The surface we followed on Bbp31 was made of two helical stretches and their neighboring loops, where acidic side chains sat among hydrophobic ones. Our binder was an antibody Fv.

Target: MEKAMPATTPTIPAAYTQRPDELVCALIRAGWSQEQIADATDVSQPTICRIYSGRHKDPRYSVVEKLRHLVLNLDDFQQVTR

Starting design: VH: QVQLVQSGAEVKKPGASVKVSCKASGYFMTYYWLHWVRQAPGQGLEWMGYIVLYIDWQKYNEKFKGKATMTSDTSASTAYMELSSLRSDDTAVYYCARFVFRRLRRNYWGQGTTVTVSS VL: DIVMTQSPSTLSASVGDRVTITCKASQSIKRNLAWYQQKPGKAPKLLISDASKLASGVPSRFSGSGSGTEFTLTISSLQPDDFATYFCQQAHLIRTTFGQGTKLEIK

Backbone model:
């Protein structure tokens, strides 16, 4: 019984490959409200709503980058050091 | 164990500037989110803004725009806050802090840096 | 901004007393409220997170309650070490805000 060797390619966190609506979805699942997401990304709550619903298919890169960093900074990920 | 260690106390004259440092030590996770909070003598805590280390993402309390400039040196795991055109009412203790959004059980505070502005 | 208002501003009490400090938010912050203790010359020390969760190493005589816009910190039997200033903090938004503080003094 041998352990499977991991791939030689580094694992890319999912946030780097997720679409903007998927990033919003991840934050909602983690307990964020659309208002909290809007505050954190410095956009309006309606903008977050349009991204989440898929009606805003190509948001500004700066907004997507902020969404990605929020997902990467979710409490469980930032606080686990063992 | 995460620690935030700030630079020492500063005494400045009106019109000068000061740069406070906040060095993080211990384990780091992806991207380091750091807040600045001030406390004037005998007064409460006032949020000044945050910087997200390793990227160019800052947010300032409107009150401190033009007064404070937050920067970082990622190779040194250090954040900086520069206060310009100092006045006597800038006298305060300045804290750096890491707050975990929505869960403050894992927050960390620096020891504070006293900035005194006197003529 | 979400305004946090504490009451009272100053509270005089004796060792052994039960004291209650109130914090009101200008809008609902759900349970995203923390309480801190601060002694002169020291950084704030976290007591309570998520309105009611006791921080590690904090004595059980401290408790928190509330949700929405109104929150309380209770010390069930004051000890000498508890004379300090207490602050609430909303963590509902990343642009966090603090109450003005309540100074707890010996009577």
């Amino acid at each position: 019984m041998e352990k499977a060797m991991p791939a030689t390619t580094p694992t890319i966190p999912a946030a780097y490959t997720q679409r903007p609506d998927e990033l919003v979805c991840a934050l909602i699942r983690a307990g964020w409200s659309q208002e909290q997401i809007a505050d954190a990304t410095d956009v309006s709550q309606p903008t977050i709503c349009r991204i989440y619903s898929g009606r805003h298919k190509d948001p500004r890169y700066s907004v997507v980058e902020k969404l990605r960093h929020l997902v990467l900074n979710l409490d469980d990920f930032q606080q686990v050091t063992r | 164990q995460v620690q935030l260690v700030q630079s020492g106390a500063e005494v400045k004259k009106p019109g000068a500037s000061v740069k406070v440092s906040c060095k993080a030590s211990g384990y780091f996770m992806t991207y380091y989110w750091l807040h600045w909070v001030r406390q004037a003598p005998g007064q409460g805590l006032e949020w000044m803004g945050y910087i997200v280390l390793y990227i160019d993402w800052q947010k300032y309390n409107e009150k401190f725009k033009g007064k404070a400039t937050m920067t970082s040196d990622t190779s040194a795991s250090t954040a900086y806050m520069e206060l310009s055109s100092l006045r006597s009412d800038d006298t305060a203790v300045y804290y750096c802090a890491r707050f975990v959004f929505r869960r403050l059980r894992r927050n960390y505070w620096g020891q504070g840096t006293t900035v005194t502005v006197s003529s | 901004d979400i305004v946090m208002t504490q009451s009272p501003s100053t509270l005089s009490a004796s060792v052994g007393d039960r004291v209650t400090i109130t914090c009101k938010a200008s809008q609902s912050i759900k349970r995203n409220l923390a309480w801190y203790q601060q002694k002169p010359g020291k950084a704030p020390k976290l007591l309570i997170s998520d309105a009611s969760k006791l921080a590690s190493g904090v004595p059980s005589r401290f408790s928190g309650s509330g949700s929405g816009t109104e929150f309380t910190l209770t010390i069930s039997s004051l000890q000498p070490d508890d004379f300090a200033t207490y602050f609430c903090q909303q963590a509902h938004l990343i642009r966090t805000t603090f109450g003005q503080g309540t100074k707890l003094e010996i009577k």

Every structure and every verdict on binding came from computation, not measurement. Numbering ran sequentially along each chain; binder residues are marked VH or VL, and unmarked ones belong to the target.

## Trial 1

We began with VH M29V/R106T, at two positions without steady target contact. Under these changes, the predicted interface became neither clearly stronger nor weaker, so the starting design remained the running best. The pose shifted and VH T106 hydrogen-bonded to D76, with no evident benefit.

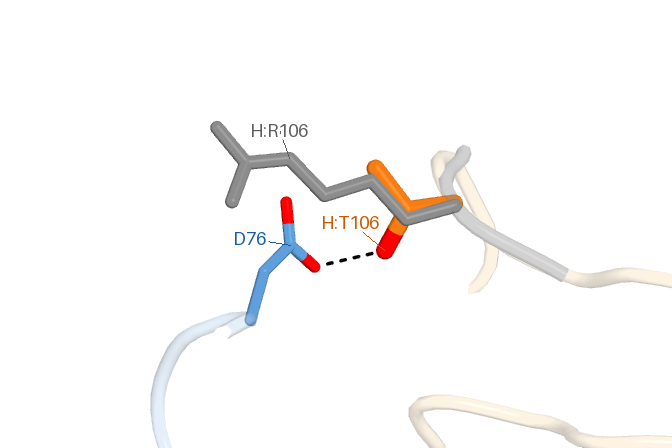
VH R106T beside D76, with the old binder laid onto the new pose (old side chain gray, new orange, target blue). Each close-up shows one of several predicted models, with close polar atoms joined by dashes; the text goes by what most predictions agree on, which may be fewer bonds.

## Trial 2

VH L104R replaced a CDR-H3 leucine that had no regular partner. The computed call on binding was favorable, and we kept the change. The arginine found no partner either, but the binder moved, bringing VH W33 against H69 and pairing the backbones of VH F101 and D75. The benefit was probably indirect.

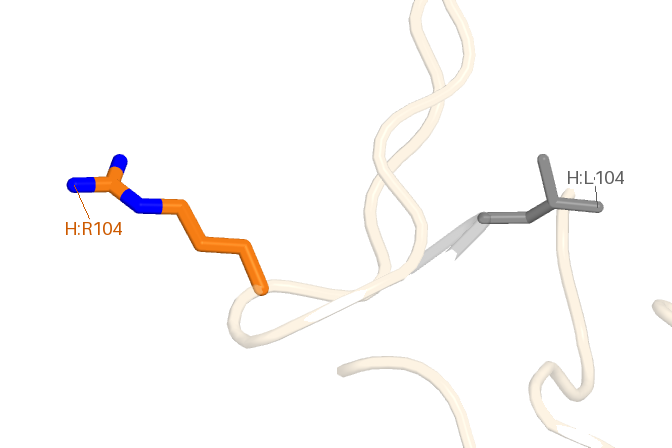
VH L104R, with the old binder laid onto the new pose.

## Trial 3

Next came VL H92Y/I94S in CDR-L3. The histidine had hydrogen-bonded to Q36 and Q79, and the isoleucine had rested on W32 and F77. For this pair, predicted binding improved, and both were carried forward. VL Y92 bonded to S33 and Q36, while VL S94 held D39 through both side chain and backbone. Hydroxyls plausibly suited this polar patch, though neither change was tested alone.

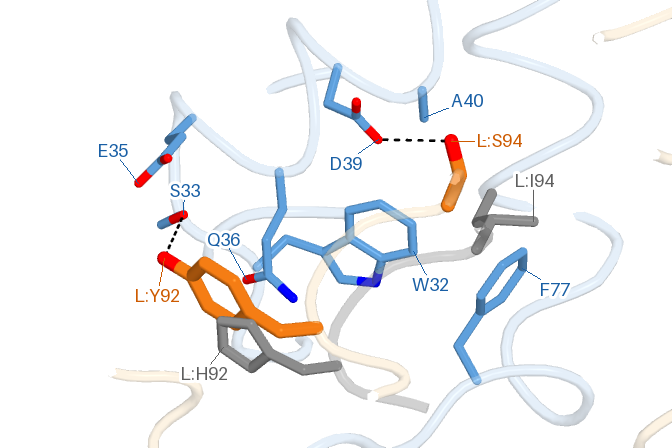
VL H92Y/I94S near W32, S33, Q36 and D39.

## Trial 4

VH F101T/R102P/R103G came with VL K53Q. VH F101 had touched D75, F77 and Q78, VH R102 had salt-bridged D75, and VH R103 had grazed it; the lysine had no steady contact. The variant was expected to be better able to bind, and became the running best. VH P102 settled against W32, F77 and Q79, the other new residues touched little or nothing, and VH R106 gained a salt bridge to D76. Proline and glycine may have reshaped the loop to fit.

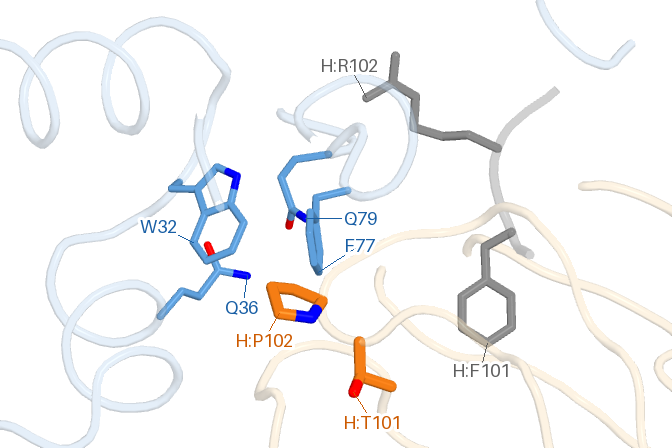
VH F101T/R102P near W32, F77 and Q79, with the old binder laid onto the new pose.

## Trial 5

VL L93H replaced a leucine lying against E35, Q36 and D39. Benchmarked against the running best, it ranked lower for predicted binding and was dropped. Histidine hydrogen-bonded to E35 but lost Q36, and VL R95 left D39. Perhaps shape mattered more here than an added polar bond.

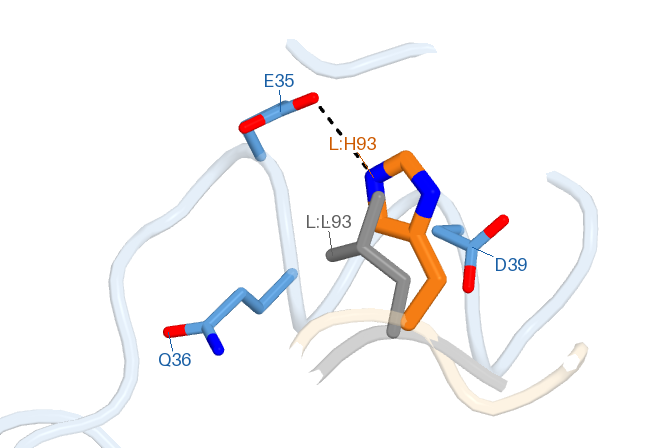
VL L93H beside E35, Q36 and D39.

## Trial 6

VL L93Y changed that same leucine, alongside VH T30I at a position with no steady contact. Under this pair, the modelled interface became weaker, and we kept neither. The isoleucine stayed clear of the target. Tyrosine, like histidine, bonded to E35 while losing Q36, which suggested that rings fitted this spot less well than leucine.

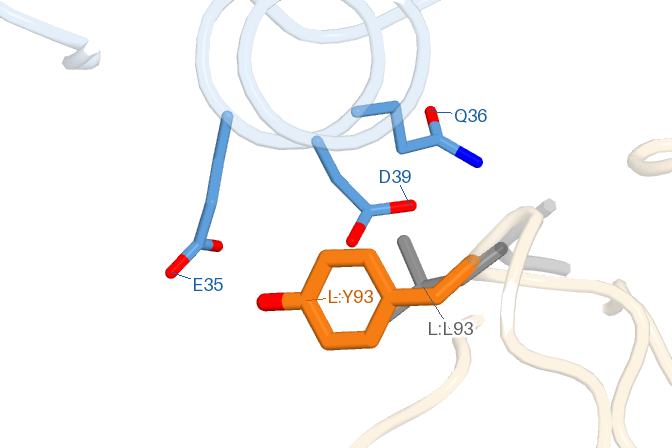
VL L93Y beside E35, Q36 and D39.

## Trial 7

VH R98L removed an arginine that only brushed D76. The call on predicted binding was neutral, so the arginine stayed. Leucine made no lasting contact, and gains and losses elsewhere may have balanced.

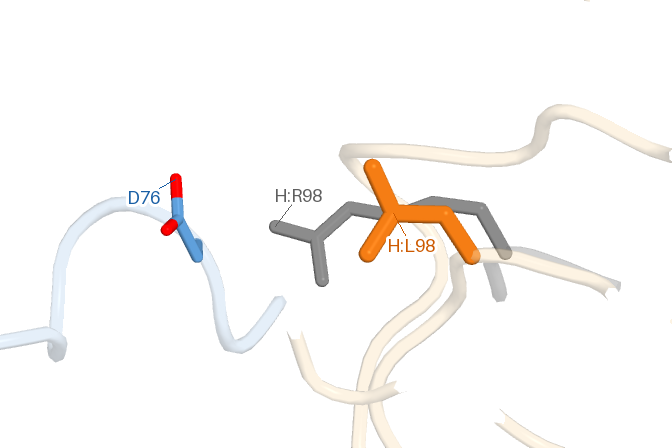
VH R98L near D76.

## Trial 8

Then came VH W33L with VL Q27R. The tryptophan had covered L70, N73 and F77, and the glutamine had hydrogen-bonded to E35. Here predicted binding roughly held, and the running best stood. VH L33 only skimmed H69 and L70, while VL R27 formed a salt bridge with E35, possibly offsetting the lost packing.

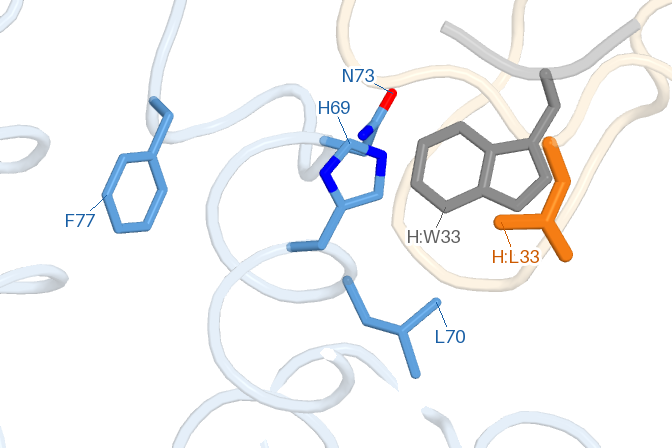
VH W33L among H69, L70, N73 and F77.

## Trial 9

VH G103L was paired with VL Y92V. The glycine had lightly touched D76, F77 and Q79; the tyrosine had bonded to S33, E35 and Q36. This variant was predicted to be far less able to bind, and was discarded. Valine lost those hydrogen bonds, leucine merely grazed D76, and VH P102 left W32. Either the lost bonds or a distorted CDR-H3 could have been responsible.

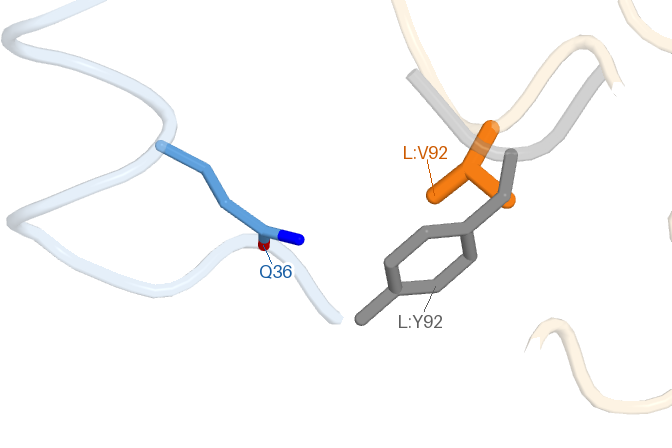
VL Y92V beside Q36, with the old binder laid onto the new pose.

## Trial 10

VH T30I returned, now with VL R31F; neither old residue had a steady partner. Against the running best, the pair ranked higher for predicted binding and was adopted. VL F31 leaned on R82, and VH R104 bonded to the backbone of Q78. An aromatic ring plausibly made a better neighbor for R82 than another positive charge, although the isoleucine, still out of contact, may have contributed.

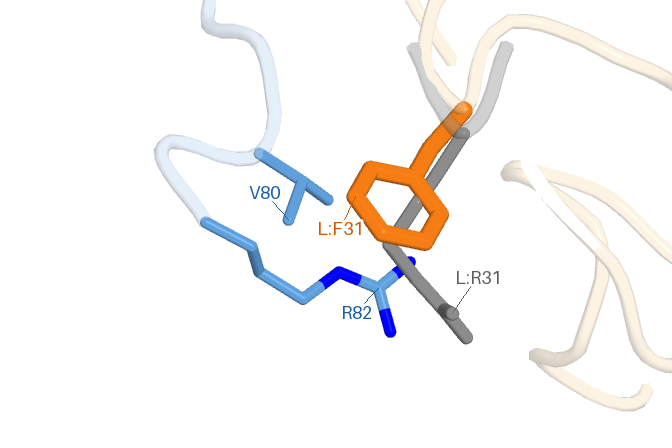
VL R31F near V80 and R82.

## Trial 11

VH G26Y/P102L came with VL K30Q/S94K. The glycine had no regular contact, the proline lay on W32 and Q36, the lysine grazed G31 and S33, and the serine held D39. Under these changes, the predicted interface became far weaker, and we set them aside. The binder could not be placed reliably, so no contacts were available to explain why.

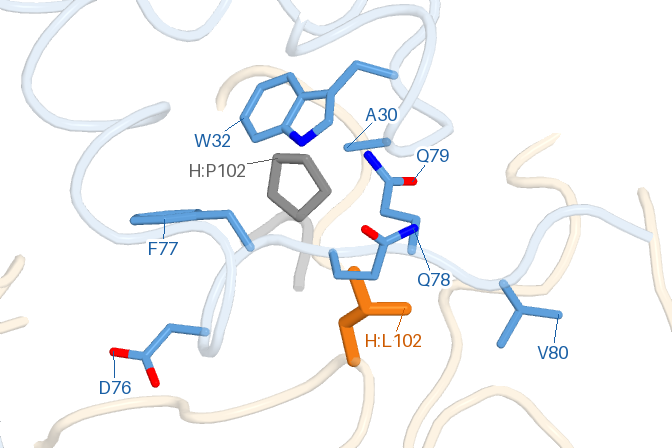
VH P102L near A30, W32 and F77, with the variant laid onto the earlier design's pose.

## Trial 12

VH F28N/Y31R/R105N replaced a phenylalanine without steady contact, a tyrosine brushing H69 and N73, and an arginine resting on D76. The computed call was strongly unfavorable, and nothing was kept. VH N105 bonded to the backbone of D76, but VL F31 lost R82, and hydrogen bonds to Q78 and Q79 disappeared. Removing aromatics might have unsettled CDR-H1, though no single change could be blamed.

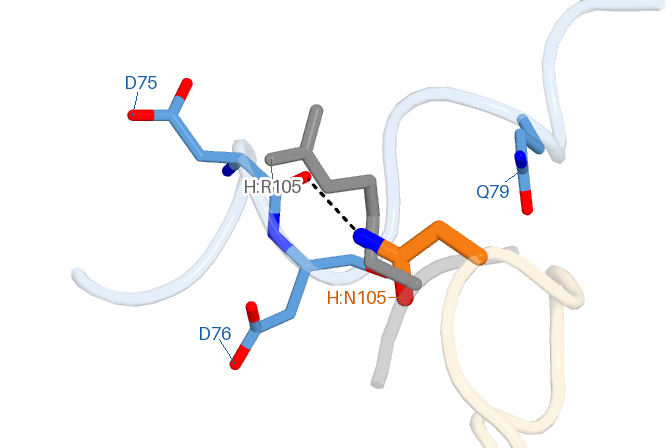
VH R105N near D75, D76 and Q79.

## Trial 13

VH F28N/W33L changed the same phenylalanine and the tryptophan, which now rested on F77. For this combination, predicted binding worsened sharply, and the running best stayed. Neither new residue engaged the target, and VH W57 lost L70. VH F28N had now appeared in two large setbacks, hinting that the phenylalanine supported its loop.

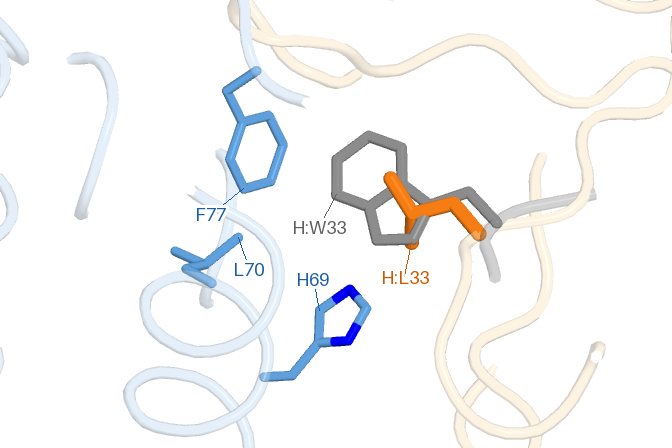
VH W33L near H69, L70 and F77.

## Trial 14

VH G26Y/W33L came with VL A91Y. Of the old residues, only the tryptophan had a steady contact, with F77. The variant was modelled as better able to bind, and we carried it forward. In a shifted pose, VH Y26 took over F77, VH L33 met L70 and N73, and VL Y91 grazed Q36. Having accompanied a tie, a loss and a gain, VH W33L seemed to depend on its company.

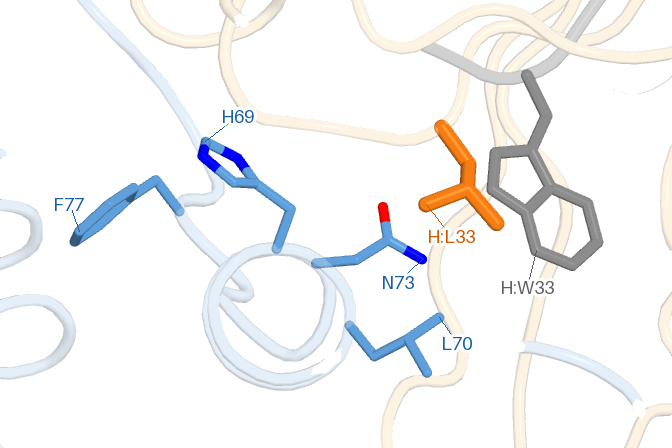
VH W33L among H69, L70, N73 and F77.

## Trial 15

VH Y31W enlarged a ring lying on H69 and L72. Benchmarked against the running best, it ranked about equally for predicted binding, so tyrosine remained. Tryptophan kept those contacts and reached P10 and P13, but that extra surface apparently added little.

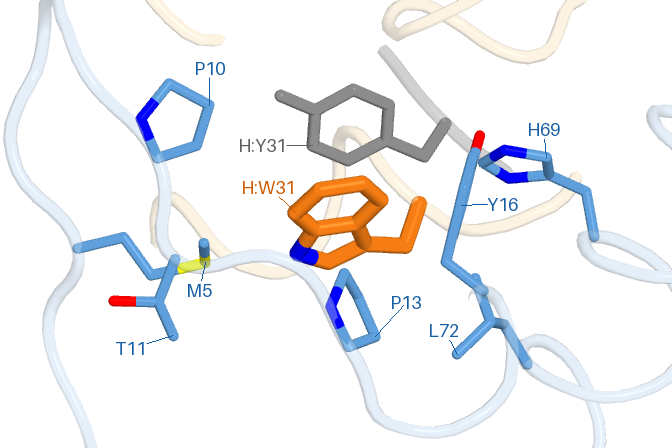
VH Y31W near P10, P13, H69 and L72.

## Trial 16

VH Y31F/Y32A/R104I came with VL Y92F. VH Y31 had covered H69 and L72, while hydrogen bonds had linked VH Y32 to D75, VH R104 to the backbone of N73, and VL Y92 to S33, E35 and Q36. Under these changes, the computed interface became weaker, and none was kept. Both phenylalanines preserved their packing, but those side-chain hydrogen bonds vanished, alanine scarcely reached N73, and VH L33 lost its contacts. The cost may have been shared.

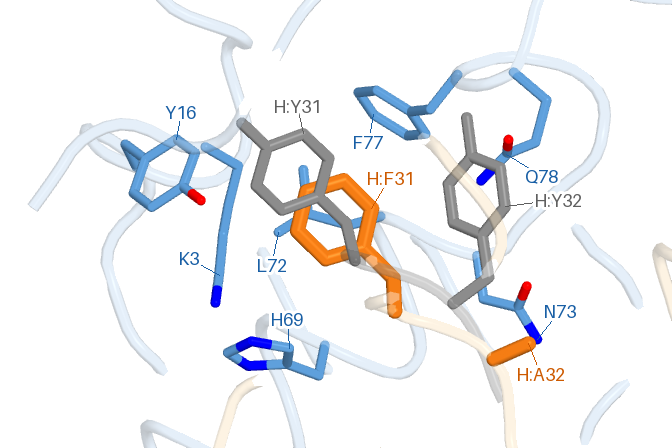
VH Y31F/Y32A near H69, L72 and N73.

## The design and its target

The overall best came from trial 14 and ranked far above the start for predicted binding, with a confidently modelled interface. It carried VH G26Y/T30I/W33L/F101T/R102P/R103G/L104R and VL R31F/K53Q/A91Y/H92Y/I94S.

Final design: VH: QVQLVQSGAEVKKPGASVKVSCKASYYFMIYYLLHWVRQAPGQGLEWMGYIVLYIDWQKYNEKFKGKATMTSDTSASTAYMELSSLRSDDTAVYYCARFVTPGRRRNYWGQGTTVTVSS VL: DIVMTQSPSTLSASVGDRVTITCKASQSIKFNLAWYQQKPGKAPKLLISDASQLASGVPSRFSGSGSGTEFTLTISSLQPDDFATYFCQQYYLSRTTFGQGTKLEIK

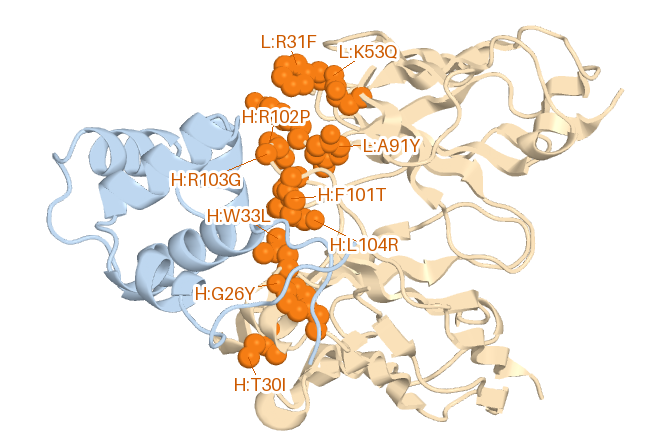
The final complex, with the target pale blue, the binder pale orange and the changed side chains as orange spheres.

So what did this target want? Along S33 to A40, the predictions favored hydroxyls flanking an aliphatic residue: VL Y92, VL L93 and VL S94. Along E65 to N73, they favored aromatic and hydrophobic cover from VH positions 31 to 33 and CDR-H2, with either tyrosine or tryptophan at VH 31. In CDR-H3, they favored compact VH P102 and VH G103 beside W32 and A30, and arginines facing N73 to Q78, with VH R106 pairing with acidic D76. Nearby, VH Y26 supplied a ring for F77.

The predictions argued against histidine, and probably tyrosine, at VL 93. With less certainty, because those changes came in groups, they favored keeping VH F28 aromatic, avoiding bulk at VH 103, and preserving the hydrogen-bonding tyrosines at VH 32 and VL 92.